The target was a chromosome segregation ATPase from Bradyrhizobium.

Target sequence: MFGKDDLVDNLSRDLDRARGRRDALASEATTLTAQIAEIEARLIEEKKRRERERVLSEIEMIKTRVKQAAGAFAPVVDGLSSAIESAAAVVPEARELNSFLVSVATEIDSVLDPLLRELDQRADAVRSGQAALDLPSSAVEAPPVELPKDTNERLLRFPAWLSRDKEPDKKETAESPRSTAA

Starting minibinder sequence: MSEEEELAELLAQVLEALAEMEREFEELGEDAGEVIEKLREARRSARIIYDALMEVIRERRRR

The predicted pose of the binder on its target:
Amino acid sequence: MFGKDDLVDNLSRDLDRARGRRDALASEATTLTAQIAEIEARLIEEKKRRERERVLSEIEMIKTRVKQAAGAFAPVVDGLSSAIESAAAVVPEARELNSFLVSVATEIDSVLDPLLRELDQRADAVRSGQAALDLPSSAVEAPPVELPKDTNERLLRFPAWLSRDKEPDKKETAESPRSTAA
Amino acid sequence: MSEEEELAELLAQVLEALAEMEREFEELGEDAGEVIEKLREARRSARIIYDALMEVIRERRRR
Repeated sequence: MFGKDDLVDNLSRDLDRARGRRDALASEATTLTAQIAEIEARLIEEKKRRERERVLSEIEMIKTRVKQAAGAFAPVVDGLSSAIESAAAVVPEARELNSFLVSVATEIDSVLDPLLRELDQRADAVRSGQAALDLPSSAVEAPPVELPKDTNERLLRFPAWLSRDKEPDKKETAESPRSTAA
Repeated sequence: MSEEEELAELLAQVLEALAEMEREFEELGEDAGEVIEKLREARRSARIIYDALMEVIRERRRR
């Protein structure tokens, strides 16, 4: 009889300790699970941040290219104008081309500031997370630039010789759709 | 409609006009070598602007 109560008491204490260790381990597992979830969320946000940086870098590259090209066009037209005046007796249509190019240079200037502003607005939207992160991955294909000359007489001031669509062989325009898989 | 799309159309016409004028000077002889070089330079410059505009237009259409 003696010793039974001690045995029961020892088993009760061992059970209480085992429950205490179980509860402590469960609490730590919960804490570790939360820490893992936080780390995973931070990794996802870092990946998104790097994608935004990539998109912003591409927008800046486009802005720089547009600004440089637009700034270079008028001096190039001026140089061509000088060369044409030195040699123009042979091709009289060159003066008409020069007038057309001067008007195009004016159009470039009028488009430049709104264009750069639009690119800035897009960069701001990307920074704030309001814009999609899928950029045009590359220049997809050659633009279908084949402009018909006589179809739009409405308000464009083309050189007359440019609109002279004689149809004879069309100067080997891109009539052969060049799919040079090679 | 947009000013960028209209400018892109004008630049496409510029590229065509410069190519045609270059061929005319080449056919008339080589005394126009400086004109031909300037035509090529203008064509390269216009192509760069055109390509950049098309990138902007294409991006806008994706939205």

Every structure and binding outcome described here was predicted by computation rather than measured.

## Mutant 1: E24F and E41N

In the starting binder, Glu24 on helix 1 lay near the target's like-charged Glu93, and Glu41 on helix 2 rested against the target's Val76. With E24F and E41N present, the binder's hold on the target was predicted to loosen greatly.

The mutant had no reliable placement on the target, so its contacts could not be read. Any relief of charge repulsion at position 24 was apparently outweighed, though either change could have been responsible. The starting design remained the current lead.

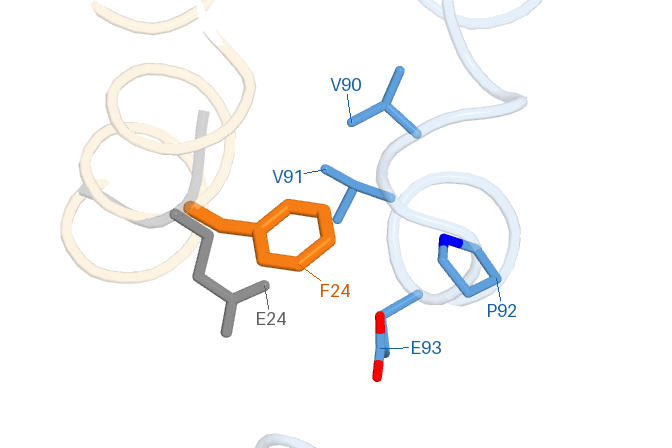
E24F laid onto the earlier design's pose, with the old side chain in gray, the new one in orange and target residues Val90, Val91, Pro92 and Glu93 in blue. In every panel, a dashed line is a polar contact in that particular model; some don't hold up in repeat predictions, and the text doesn't count them.

## Mutant 2: E3Q

The binder's Glu3, near the start of helix 1, only grazed the target's Val111. Set against the current lead, E3Q underperformed it in the predictions and was dropped.

No dependable complex emerged to explain this. Acidic residues often stabilize the amino-terminal end of a helix, so the cost may have arisen within the binder.

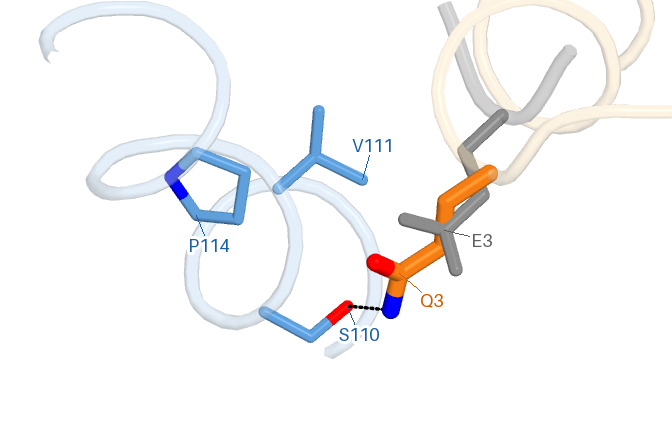
E3Q with target residues Ser110, Val111 and Pro114.

## Mutant 3: V35T

Val35 on binder helix 2 sat against the target's Ala83 and Ile84. Engineered into the current lead, V35T sharply weakened predicted binding and was not kept.

The bound arrangement became uncertain. Threonine has nearly the shape of valine but replaces a methyl with a hydroxyl, which was probably costly to bury against these nonpolar side chains.

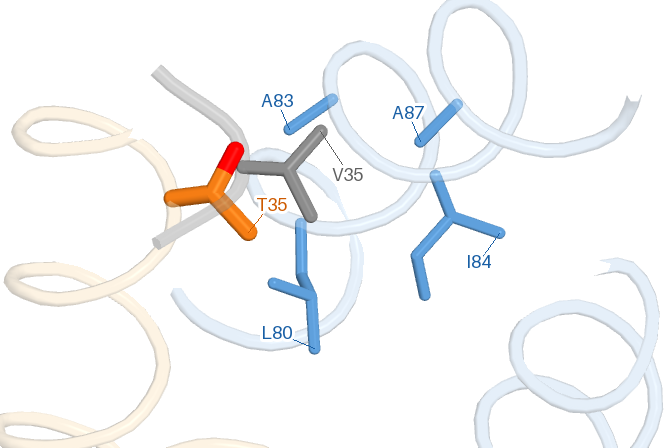
V35T with target residues Leu80, Ala83, Ile84 and Ala87.

## Mutant 4: A52S

Ala52 on binder helix 2 made glancing contact with the target's Val66. With A52S in place, the binder's grip was expected to loosen, and alanine stayed.

The new contacts could not be assigned with confidence. Serine is more polar than alanine and less favorable in a helix, and either property may have mattered.

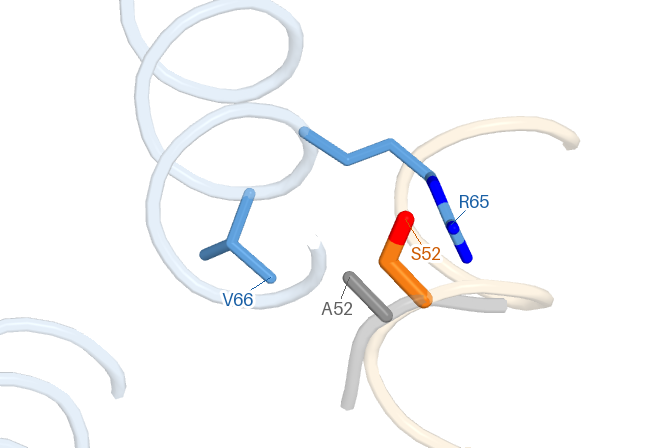
A52S with target residues Arg65 and Val66.

## Mutant 5: Q13K and E41N

Gln13 on binder helix 1 lay against the target's Phe100 and Phe158, while the binder's Glu41 met the target's Val76. The combination of Q13K and E41N fell far short of the current lead in predicted binding and was discarded.

It gave no trustworthy pose. E41N had now appeared in two poor mutants, suggesting that short, helix-disfavoring asparagine was a liability. It was never tested alone, however, and a lysine charge beside aromatic rings could also have contributed.

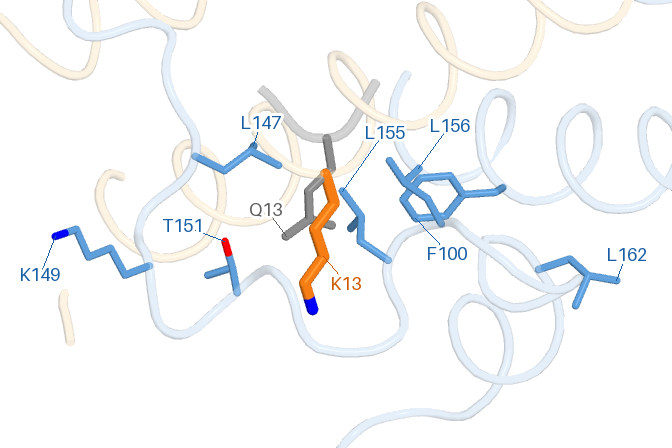
Q13K with target residues including Phe100, Leu147, Leu155 and Leu162.

## Mutant 6: E34A and L39N

On binder helix 2, Glu34 touched the target's Ala83 and Leu39 touched the target's Leu80. Introducing E34A and L39N greatly loosened modelled binding, so neither was carried forward.

The prediction did not settle on a binding mode. Replacing a leucine with a polar amide in a hydrophobic contact seemed the likelier cause, but the two changes were not separated.

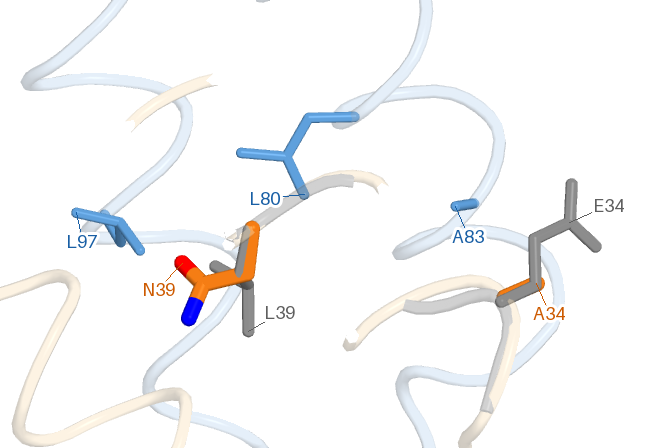
L39N and E34A laid onto the earlier design's pose, with target residues Leu80, Ala83 and Leu97.

## Mutant 7: E41H

This mutant changed only the binder's Glu41, the neighbor of the target's Val76. Once E41H was present, the predicted hold on the target became much weaker, and the starting design remained the current lead.

The binder could not be placed reliably, but the result showed that position 41 was sensitive on its own. A histidine ring may have fitted against the valine less well than the flexible methylene groups of glutamate.

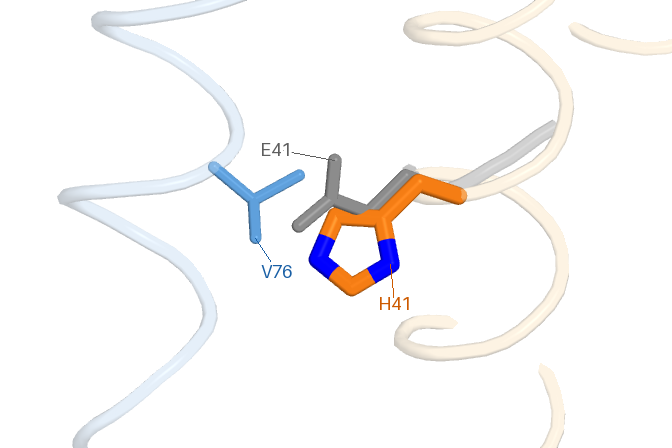
E41H laid onto the earlier design's pose, with target residue Val76.

## Mutant 8: E20R and K38A

Glu20 on binder helix 1 leaned on the target's Trp161, and Lys38 on helix 2 stretched across the target's Gly79, Leu80 and Ala83. Together, E20R and K38A were computed to underperform the current lead, and the pair was set aside.

The pose was too uncertain to interpret. Alanine lacks the long aliphatic stem of lysine, so lost packing at position 38 was a plausible cause, though not an isolated one.

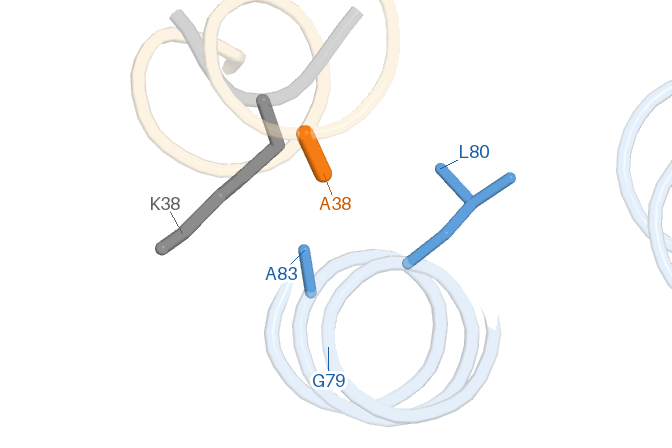
K38A with target residues Gly79, Leu80 and Ala83.

## Mutant 9: E20R and E59D

The binder's Glu20, beside the target's Trp161, was changed again, now with Glu59 near the end of helix 2. Glu59 formed a salt bridge to the target's Arg122 and touched its Pro136. Built into the current lead, E20R and E59D greatly tightened predicted binding, and this mutant became the current lead.

The binder's Arg20 lay against the target's Trp161, Leu162 and Asp165, with a hydrogen bond to the Leu162 backbone and a salt bridge to Asp165. The shorter Asp59 kept the bridge to the target's Arg122. Elsewhere, binder residues Glu16, Ile48 and Leu53 gained contact with the target's Leu162, Arg65 and Leu115, respectively. The binder's Glu4 and Ile49 lost their packing against the target's Val111 and Phe73, and its Glu55 lost a salt bridge to the target's Arg65.

Arginine's reach and hydrogen-bond donors plausibly suited this patch. Still, E20R had also been part of mutant 8, and neither change was tested alone, so the gain belonged to the pair.

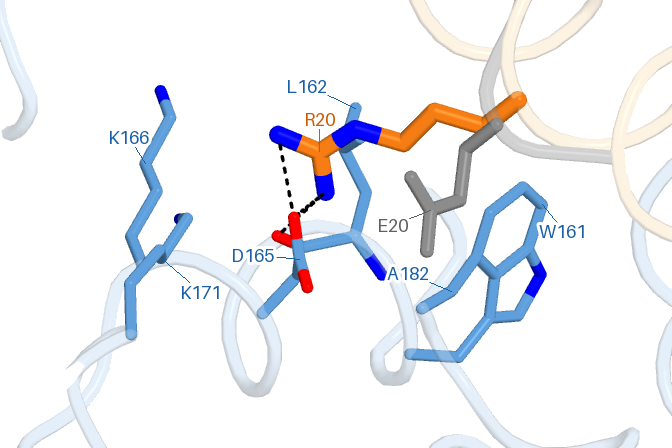
E20R with target residues including Trp161, Leu162 and Asp165.

## Mutant 10: L18T

Leu18 on binder helix 1 only brushed the target's Leu97 and Leu101. With L18T added, the binder's hold was predicted to tighten, and the change joined E20R and E59D in the current lead.

Thr18 had just a faint contact with the target's Leu97, while the binder's Gln13 regained the packing against the target's Phe100 seen in the starting design. A smaller side chain may have let the helix settle more favorably, but the contacts at position 18 did not explain the gain.

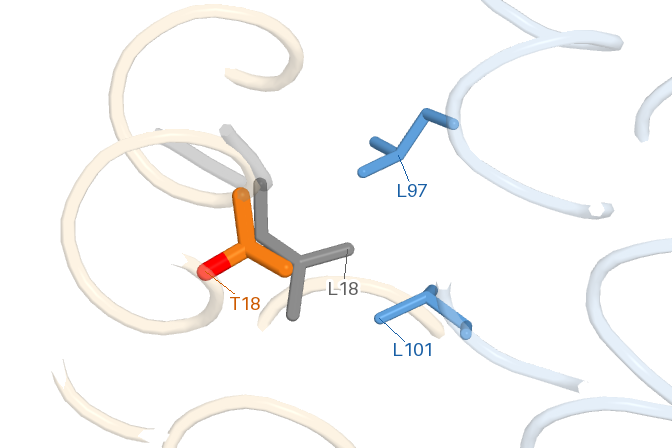
L18T with target residues Leu97 and Leu101.

## Mutant 11: E16Q

Glu16 on binder helix 1 rested on the target's Leu162. In predicted binding, E16Q roughly matched the current lead and was not adopted.

Gln16 only skimmed that leucine, and the binder's Gln13 lost contact with the target's Phe158. Neither the charge at position 16 nor these contacts appeared essential.

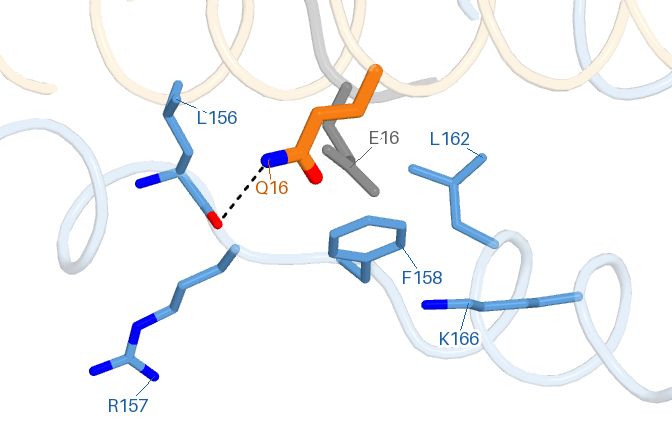
E16Q with target residues including Arg157, Phe158, Leu162 and Lys166.

## Mutant 12: E9L and F25Y

On binder helix 1, Glu9 had no consistent partner, while Phe25 nestled against the target's Val91 and Ala94. Engineering in E9L and F25Y left modelled binding about the same, and the current lead stood.

Leu9 reached the target's Leu155. Tyr25 kept the old ring's contacts and added the target's Ala89. Retaining an aromatic ring probably preserved the packing, but the added contacts brought no evident net benefit.

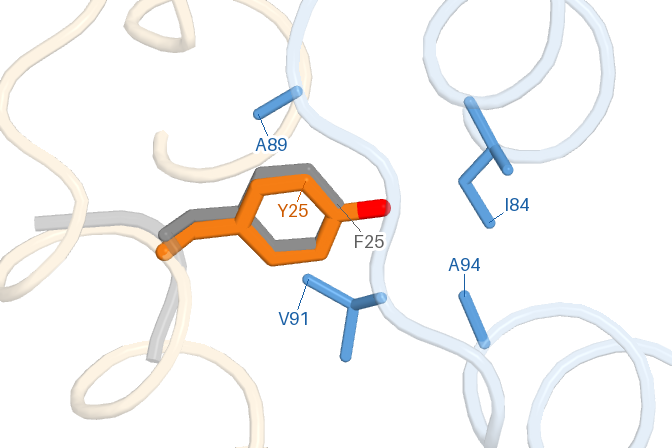
F25Y with target residues Ile84, Ala89, Val91 and Ala94.

## Mutant 13: F25V and V35L

The binder's Phe25 covered the target's Val91 and Ala94, and the binder's Val35 fitted against the target's Ala83 and Ile84. With F25V and V35L present, the computed hold on the target loosened drastically, and both were dropped.

No convincing pose was found. Valine may have left a gap where the ring had been, or leucine may have crowded position 35. Both changes kept hydrophobic character, which suggested that size and shape mattered as well.

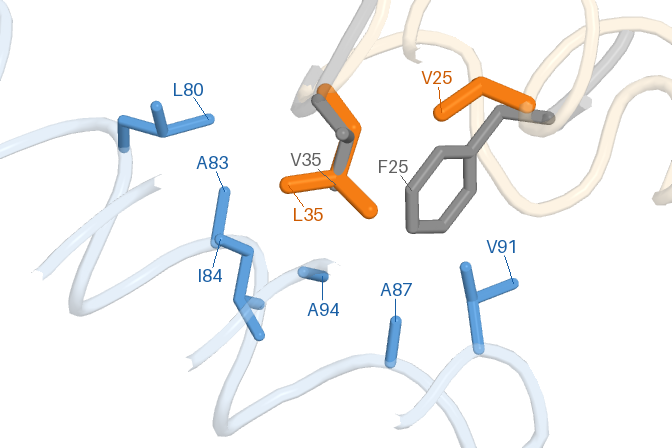
V35L and F25V laid onto the earlier design's pose, with target residues including Ala83, Ile84, Val91 and Ala94.

## Mutant 14: E55I

In the current lead, Glu55 on helix 2 touched the target's Pro136. E55I came out about level with that design in predicted binding and was not retained.

Ile55 met the target's Ser138 instead, and the binder's Asp51 also reached that serine. The binder's Arg58 gained contact with the target's Pro136 and a hydrogen bond to the backbone of its Ser137. This stretch of the target seemed to accept different contacts with little preference.

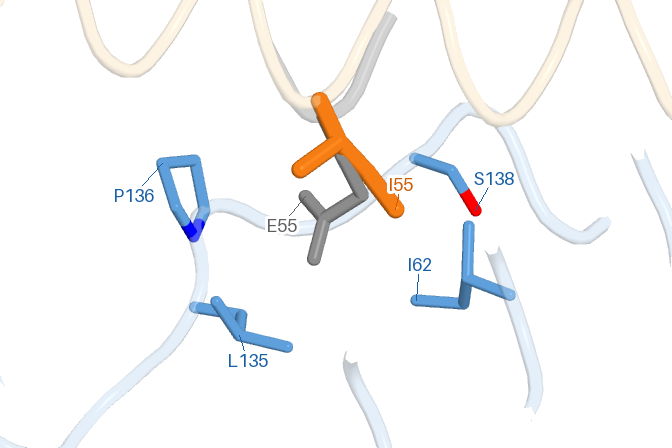
E55I with target residues Ile62, Leu135, Pro136 and Ser138.

## Mutant 15: E9W and L10M

On binder helix 1, Glu9 lacked a stable contact and Leu10 lay against the target's Phe100 and Glu107. Placed in the current lead, E9W and L10M roughly preserved predicted binding, and neither was kept.

Trp9 lay on the target's Leu155 and Phe158, while Met10 added the target's Ser103 and Val104 to the leucine's former partners. As in mutant 12, broader contact brought no clear gain, perhaps because ordering flexible groups offset the extra packing.

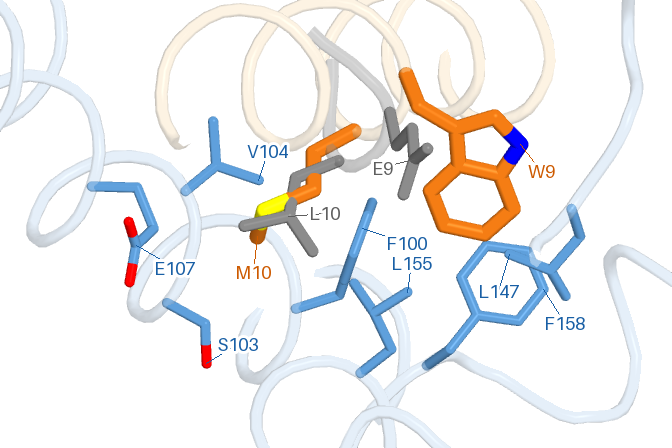
L10M and E9W with target residues including Phe100, Val104, Glu107, Leu155 and Phe158.

## Mutant 16: E41Q

The binder's Glu41 still sat against the target's Val76. With E41Q present, the grip on the target was expected to stay about the same, and the current lead was unchanged.

Gln41 kept that contact. Glutamine shares glutamate's length and flexibility, unlike histidine or asparagine, so shape probably mattered more than charge. Those other residues were tried in the starting design, however, which may have been less tolerant.

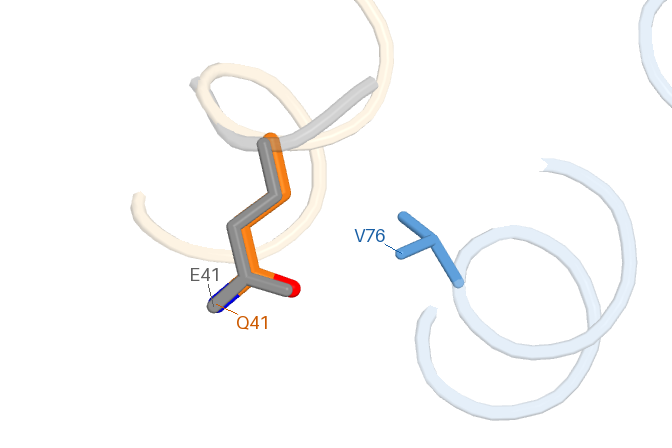
E41Q with target residue Val76.

## The final design and what the predictions favored

The best design overall was mutant 10, carrying L18T, E20R and E59D. Its predicted binding was far better than that of the start, and its interface was modelled with confidence.

Final sequence: MSEEEELAELLAQVLEATARMEREFEELGEDAGEVIEKLREARRSARIIYDALMEVIRDRRRR

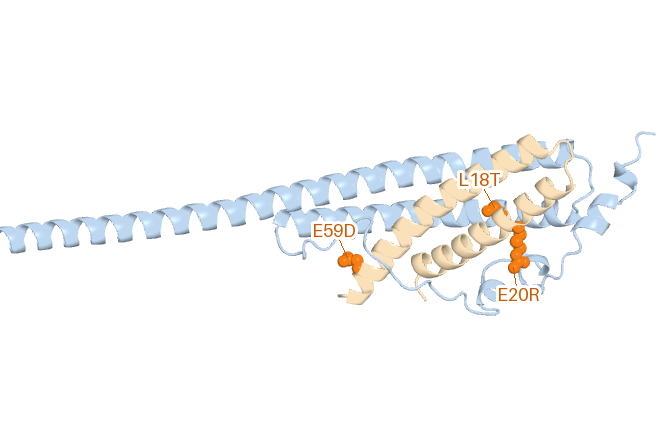
The whole final complex, with the target in pale blue, the binder in pale orange and the side chains changed by L18T, E20R and E59D as orange spheres.

The predictions favored a largely hydrophobic face spanning both binder helices. On helix 1, Leu7, Leu10, Leu11 and Val14 covered the target helix from Phe100 to Val111. The binder's Met21 met the target's Leu97 and Trp161, and an aromatic ring at binder position 25 suited the target's Val91 and Ala94. On helix 2, Val35 and Leu39 covered the target's Leu80, Ala83 and Ile84. Further along, the binder's Ile48 and Ile49 lay around the target's Ala69, and the binder's Leu53 and Val56 met the target's Leu115.

Around this face, the favored binder combined arginine at 20, hydrogen-bonded in the final model to the backbone of the target's Trp161 and Leu162, with aspartate at 59, paired with the target's Arg122. The binder's Arg60 bridged to the target's Glu118. Threonine was preferred to leucine at binder position 18, and either glutamate or glutamine served at 41.

The predictions argued against putting threonine at binder position 35, serine at 52, histidine at 41 or glutamine at 3. From paired changes only, they also cautioned against shortening the binder's Phe25, Lys38 or Glu41 and against making its Leu39 polar. Hydrophobic replacements at binder positions 9, 10 and 55 were tolerated but offered no clear predicted advantage.